# Designing a minibinder against a plasmid maintenance killer protein

Our target is a bacterial plasmid maintenance system killer protein, and our binder is a helical miniprotein of 63 residues.

Target sequence: MYNFRNKATEDINYGRATKNSLKLLPKTLHQKAQIKLARISAATSLADLRELRGNRLETLRGDREGQYSIRLNDQYRICFQWLEDNAYDVEIIDYHD

Starting binder: MKDYRKFSEAELVAEYNRVKRAYKRHLRRKGIDADSPEGIALIQEYGAVLRELMALYDEKKAQ

A model of the two together, with the target as the first chain:
Amino acid sequence: MYNFRNKATEDINYGRATKNSLKLLPKTLHQKAQIKLARISAATSLADLRELRGNRLETLRGDREGQYSIRLNDQYRICFQWLEDNAYDVEIIDYHD
Amino acid sequence: MKDYRKFSEAELVAEYNRVKRAYKRHLRRKGIDADSPEGIALIQEYGAVLRELMALYDEKKAQ
């Protein structure tokens, strides 16, 4: 995993319970997010992520065209760009569907 | 889970590589689910090592 789009996502990934990290994602979801982020970090291809059925790996449209997402729960997703063997601009977003 | 707070930086780097490799081997087995108890334990250990490495680097930046 190369970088994060914002500090709040980075803080969640490294277990830093900062004001912005808690505003971005409820504390009760931080461990689940860390598991999903670690899976992105450990992956060497999108196929590694696609084989994990619970991820619901999707390509995004509109303002996020060219990005991918995996599901955290019904409300939140982790978005990223993918190039070769790495994830870029990793971001947790509030994604009500 | 091991107590990674007791590991040196070199030991943490070695452990990071070991756990990452073990996790990838687990995922390559046919019929194995990443959400199995083994898969979850491996990925949690990988995350714990990374968090401790980052804590060490944050301490170095603060000096």

The site is mostly helical. On the target it takes in Tyr14, a stretch carrying Ile35, Ala38, Arg39, Ser41 and Ala42, and the loop residues Thr44 and Leu52. Every structure and binding change here is a computed prediction, unconfirmed by measurement. Edited residues always belong to the binder, and each variant is built on the best design so far and compared with it.

## The two helices and the loop between them

We begin with methionine in place of Gln44, and predicted affinity comes out about even. The glutamine rests against the target's Ile35, while methionine only grazes Ile35 and Gln31, so the greasier side chain finds little to hold. The binder's Lys24 gains a hydrogen bond to the target's Thr44, but we keep the starting design.

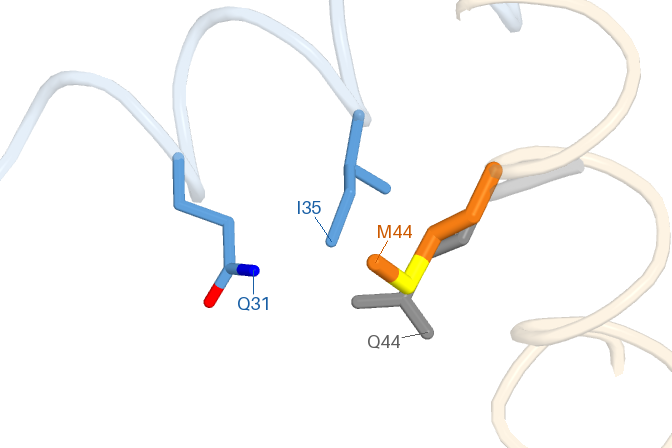
Methionine in place of Gln44 near the target's Gln31 and Ile35, with the old side chain gray, the new one orange and target residues blue. These views use one predicted model apiece and draw its polar contacts as dashes; the text counts only contacts that most of the models share.

With valine in place of Asp35 and serine in place of Met54, the modelled complex seems more loosely bound. No reliable pose emerges. Valine cannot reproduce the aspartate's salt bridge to the target's Arg39, and serine offers less surface than methionine to the target's Tyr14. Either loss could matter.

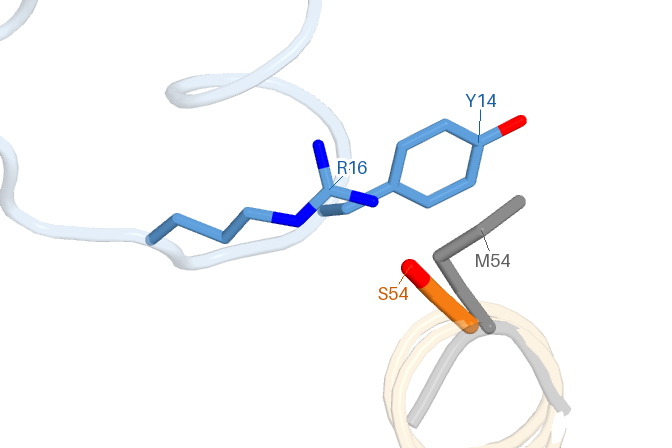
Serine in place of Met54, overlaid on the earlier pose by the target's Tyr14 and Arg16.

Should we put arginine in place of Ala14, recognition is predicted to continue essentially unaltered. Neither side chain steadily reaches the target. The binder's Tyr46 loses touch with the target's Ala38, apparently at little cost, and we leave the edit behind.

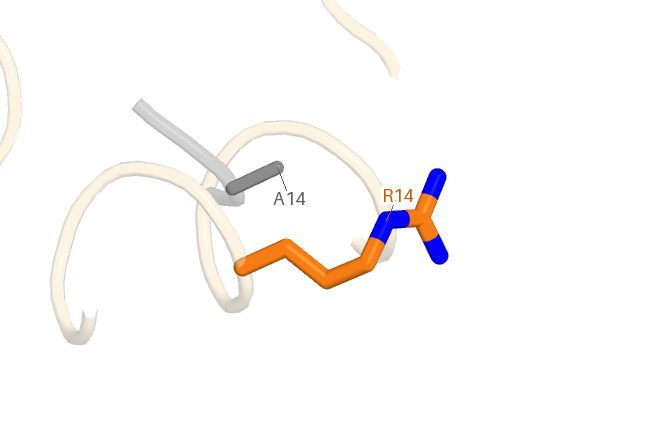
Arginine in place of Ala14, with no target residue near enough to draw.

Now take valine in place of Arg28 and tryptophan in place of Ile43. The prediction is weaker binding, with no dependable pose. Arg28 has no steady partner, but Ile43 nestles against the target's Ile35, Ala38 and Arg39. A bulky indole may not fit there, though the pairing leaves that unproven.

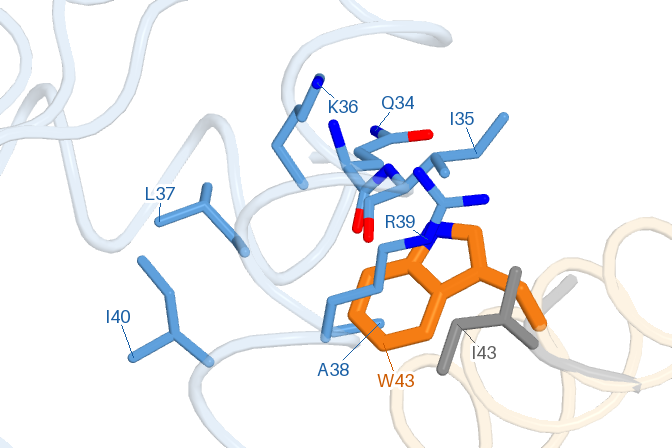
Tryptophan in place of Ile43, overlaid on the earlier pose along the target's Gln34 to Ile40.

## Around the target's Ser41, Ala42 and Arg39

Phenylalanine in place of Tyr46 increases the binder's predicted affinity. The ring stays against the target's Ser41 and Ala42, giving up a hydrogen bond to Ser41 and its contact with Ala38. Perhaps the hydroxyl costs more to strip of water than its bond repays.

Elsewhere, the binder's Lys24 picks up a hydrogen bond to the target's Thr44 and a salt bridge to Asp48. The binder's Asp58 loses its bridge to the target's Arg16 and approaches the like-charged Glu10. We carry Phe46 forward.

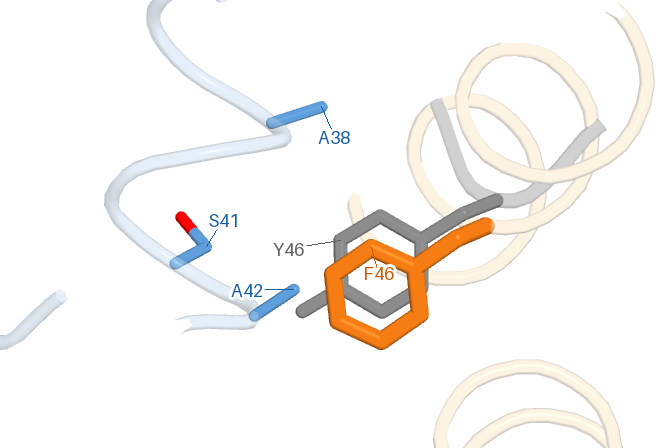
Phenylalanine in place of Tyr46 beside the target's Ala38, Ser41 and Ala42.

In the variant with leucine in place of Lys20 and glutamate in place of Asp35, predicted recognition is far poorer. Lys20 had lain against the target's Ala42, and Asp35 had paired with the target's Arg39. Glutamate keeps the charge but lengthens the reach, and leucine swaps a flexible chain for a branched one. Without a trustworthy pose, we cannot separate their effects.

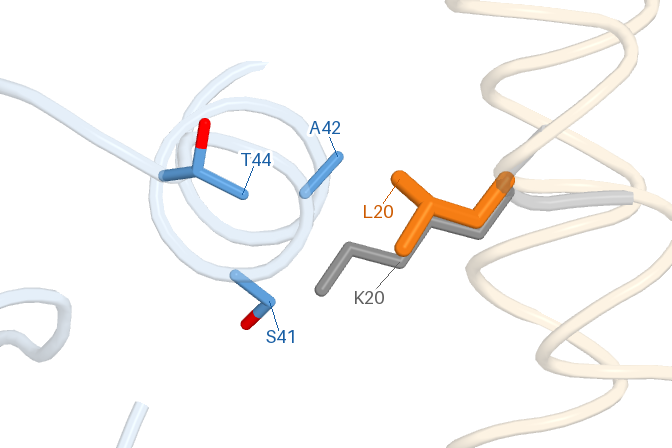
Leucine in place of Lys20, overlaid on the earlier pose near the target's Ser41, Ala42 and Thr44.

Next come histidine in place of Lys24 and methionine in place of Gln44, and predicted affinity comes out ahead. Histidine trades the lysine's links to the target's Thr44 and Asp48 for a hydrogen bond to the backbone of Ala42. The binder's Asp58 also no longer sits close to the target's Glu10. Met44 again just brushes the target and made little difference alone, which points toward histidine, though the background has changed. Both edits stay.

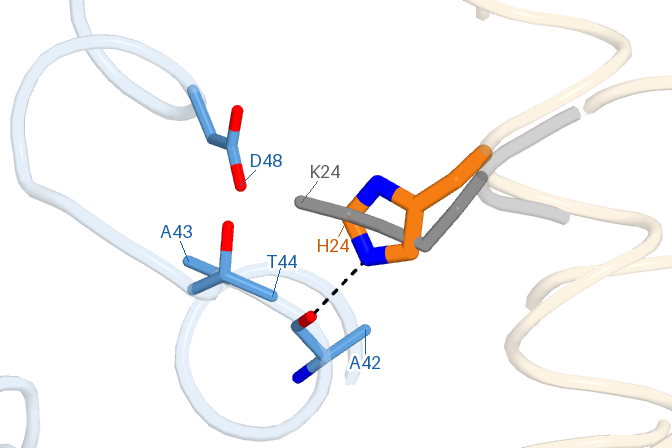
Histidine in place of Lys24 among the target's Ala42, Ala43, Thr44 and Asp48.

With lysine in place of Ala34 and tryptophan in place of Met54, the complex seems more loosely bound in the model. Position 34 still touches the target's Leu52 but loses its backbone hydrogen bond to Arg39, perhaps because lysine brings a positive charge near that arginine. Trp54 keeps the contact with the target's Tyr14. New contacts, from the binder's Tyr23 to Arg39 and its Met44 to Ile35, do not rescue the variant.

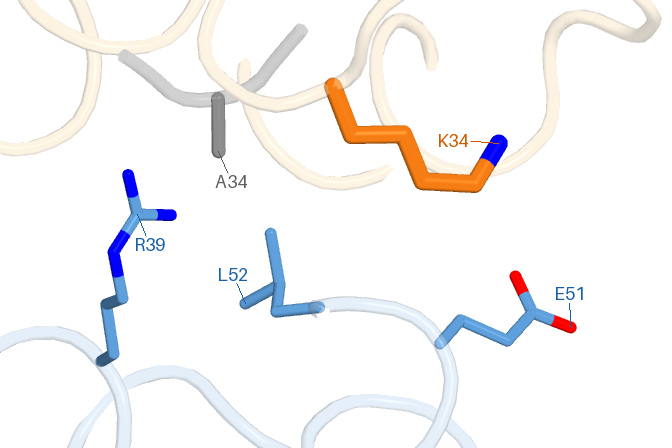
Lysine in place of Ala34 near the target's Arg39, Glu51 and Leu52.

## From the target's Tyr14 across to Leu52

Should we combine tyrosine in place of Ile32, tryptophan in place of Phe46 and valine in place of Arg51, recognition is expected to deteriorate sharply. No convincing pose remains. Ile32 had no steady contact. Tryptophan might crowd the target's Ser41 and Ala42, and valine might fall short of its Tyr14, but neither is tested alone.

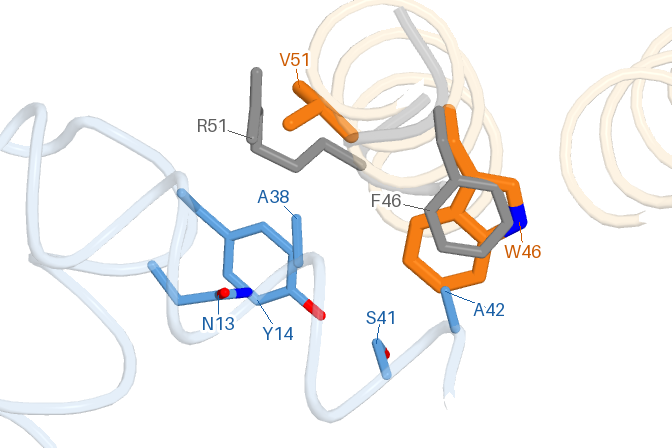
Tryptophan in place of Phe46 and valine in place of Arg51, with the target's Asn13, Tyr14, Ala38, Ser41 and Ala42.

For asparagine in place of Ile32 together with alanine in place of Asp58, the call is improved binding in the model. Asp58 only skimmed the target's Tyr14, and neither new residue makes a steady contact, so the contacts do not explain the gain. Asparagine often suits loops and alanine favors helices, which may steady the binder. We keep both.

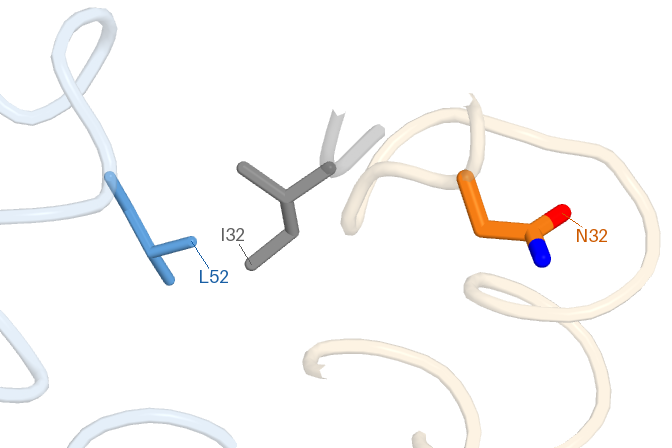
Asparagine in place of Ile32 near the target's Leu52.

Valine in place of His24 with tryptophan in place of Ile40 greatly decreases predicted affinity. The pose becomes uncertain. Valine's side chain cannot supply the histidine's hydrogen bond to the target's Ala42, and tryptophan adds bulk where Ile40 met the target's Ile35. Either could be responsible.

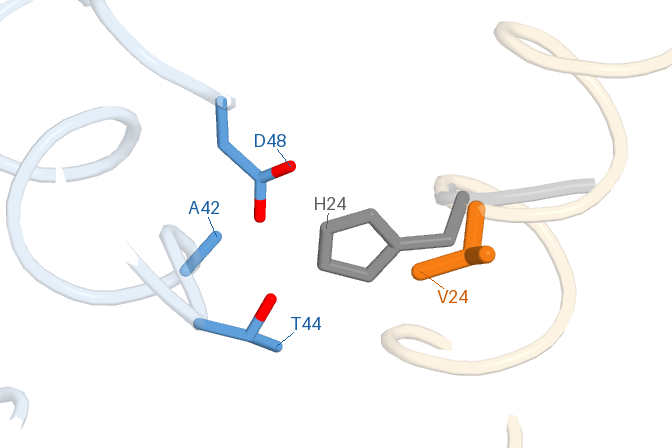
Valine in place of His24, overlaid on the earlier pose by the target's Ala42, Thr44 and Asp48.

In the variant with valine in place of Met44 and leucine in place of Arg51, predicted recognition is about the same. Valine settles against the target's Ile35, which methionine only grazed, and leucine takes over the contact with its Tyr14. That suggests position 51 contributes hydrocarbon surface more than charge. Neither edit is adopted.

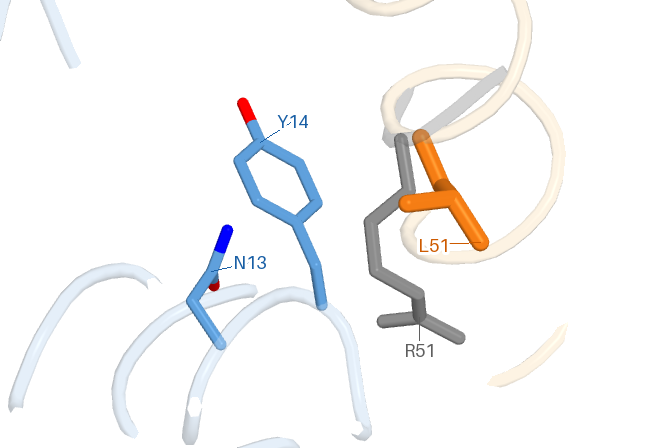
Leucine in place of Arg51 beside the target's Asn13 and Tyr14.

## The binder's first helix and its surroundings

With serine in place of Arg5, predicted affinity comes out roughly level. This position near the binder's amino terminus has no steady target contact in either form, so its charge seems dispensable. Arg5 stays.

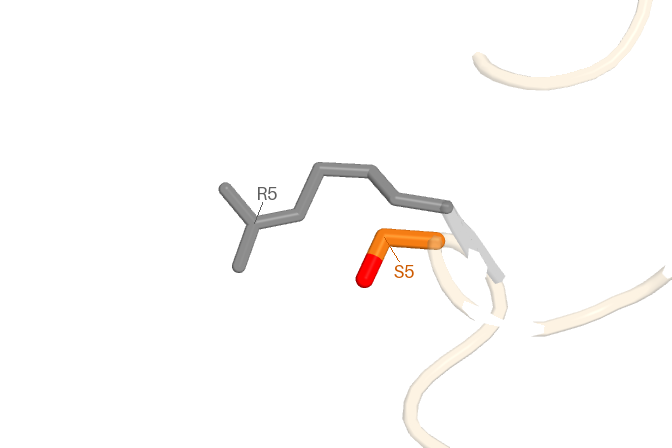
Serine in place of Arg5, with no target residue within drawing range.

Put tryptophan in place of His24, and the modelled complex seems less tightly bound. Tryptophan preserves the hydrogen bond to the backbone of the target's Ala42 and adds packing on Ala42 and Asp48. However, the binder's Ala34 loses the target's Leu52. The larger ring may nudge the binder out of position, so added local contact need not help overall.

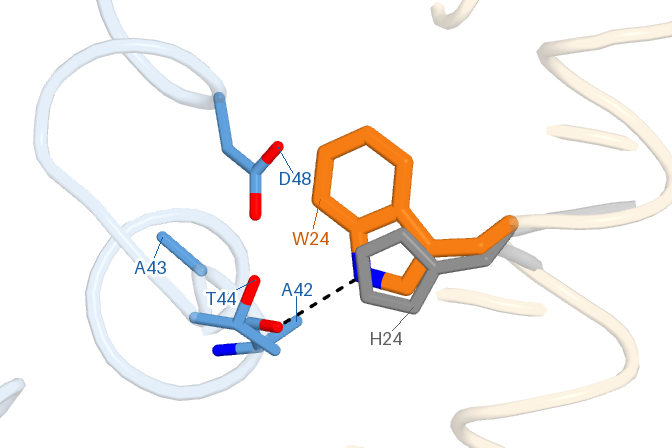
Tryptophan in place of His24 among the target's Ala42, Ala43, Thr44 and Asp48.

Should we use phenylalanine in place of Tyr23 and valine in place of Leu27, predicted recognition falls steeply. We get no reliable pose. Tyr23 had rested on the target's Ala42, and Leu27 on its Leu52. The lost hydroxyl or the shorter, less helix-friendly valine could be the cause, so trimming a tyrosine is no general recipe.

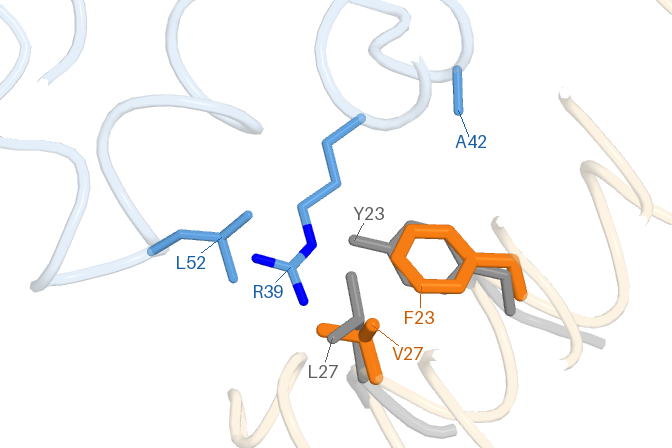
Phenylalanine in place of Tyr23 and valine in place of Leu27, with the target's Arg39, Ala42 and Leu52.

## The edges of the interface and the target's Ala42

Take serine in place of Ala34, lysine in place of Leu50 and phenylalanine in place of Arg51. The computed verdict is much weaker binding, without a credible pose. The original residues met the target at Arg39 and Leu52, lightly at Ser41, and at Tyr14, respectively. Putting a charge where leucine sat may be costly, but we cannot single it out.

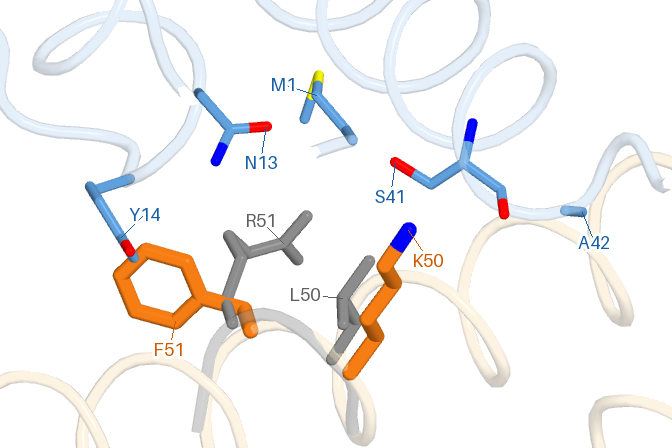
Lysine in place of Leu50 and phenylalanine in place of Arg51, overlaid on the earlier pose near the target's Tyr14, Ser41 and Ala42.

Arginine in place of Tyr16, tyrosine in place of His26 and asparagine in place of Lys30 together increase predicted affinity. None steadily touches the target before or after, so the contacts offer no explanation. An effect on the binder's own fold is possible. All three go forward.

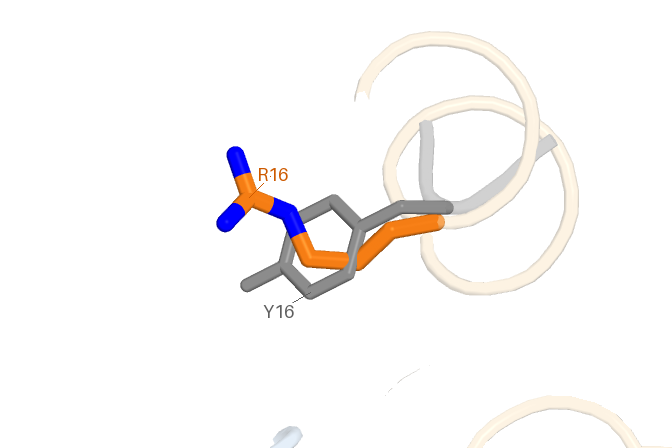
Arginine in place of Tyr16, with no target residue close enough to show.

In the variant with arginine in place of Lys20 and proline in place of Ala55, predicted recognition is largely intact. Arginine, long and positive like lysine, keeps the contact with the target's Ala42. Proline reaches the target's Tyr14, though it tends to strain helices, and the binder's Met44 loses the target's Ile35. These effects may offset one another, and we take neither edit.

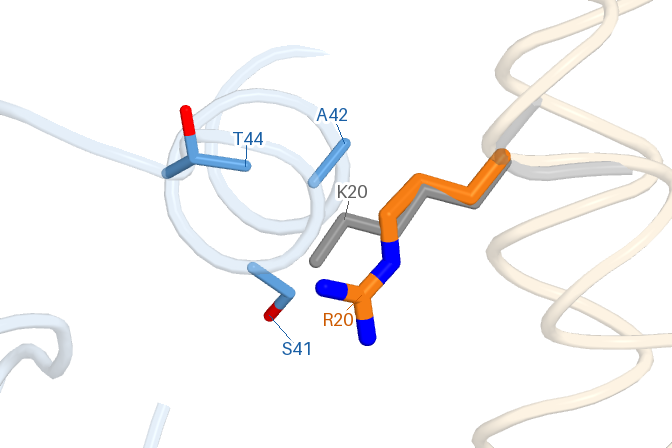
Arginine in place of Lys20 beside the target's Ser41, Ala42 and Thr44.

With glutamate in place of Tyr23, predicted affinity comes out far behind. No dependable pose survives, and here a single edit is responsible. An aromatic ring against the target's Ala42 gives way to a carboxylate, which probably packs poorly there and is costly to bury.

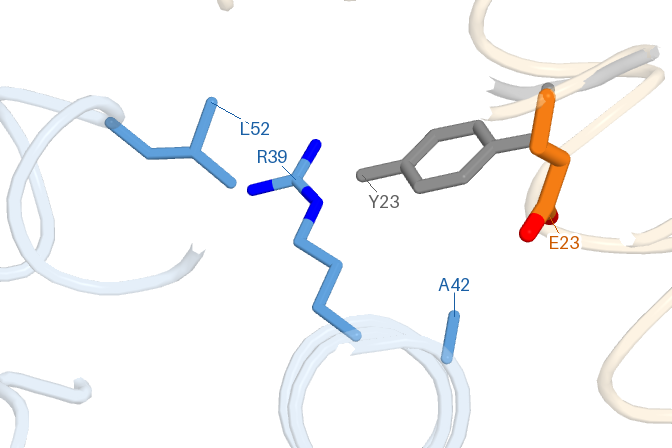
Glutamate in place of Tyr23, overlaid on the earlier pose near the target's Arg39, Ala42 and Leu52.

## What this target wants

The best design overall carries Arg16, His24, Tyr26, Asn30, Asn32, Met44, Phe46 and Ala58. It is predicted to bind far better than the start, with a confidently modelled interface.

Final binder: MKDYRKFSEAELVAERNRVKRAYHRYLRRNGNDADSPEGIALIMEFGAVLRELMALYAEKKAQ

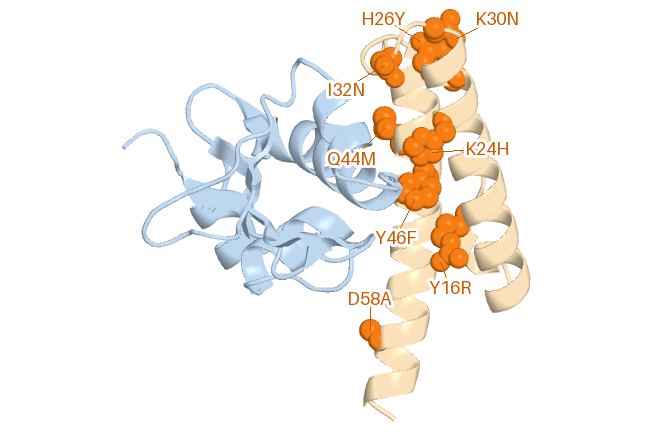
The final complex, with the target pale blue, the binder pale orange and side chains that differ from the start as orange spheres.

The predictions favor a close fit around the target's Ser41 and Ala42. On the binder, that means tyrosine at 23, phenylalanine at 46, a compact hydrogen-bonding histidine at 24, and lysine or arginine at 20.

They also favor retaining the binder's Ala34 and Asp35, which hold the target's Arg39 through a backbone hydrogen bond and a salt bridge. Aliphatic side chains carry the surrounding surface: the binder's Leu27 and Ala34 meet Leu52, its Ile40 and Met44 meet Ile35, and its Ile43 meets Ala38 and Arg39. The target's Tyr14 takes hydrocarbon surface from the binder's Met54 and from arginine or leucine at 51. Positions without steady contact deserve attention too, since some gains arise there.

The clearest things to avoid are glutamate at binder position 23 and tryptophan at 24. Tryptophan at 40, 43, 46 or 54 and replacements for Ala34 or Asp35 also fare poorly in the predictions, but only alongside other edits, so those warnings are less certain.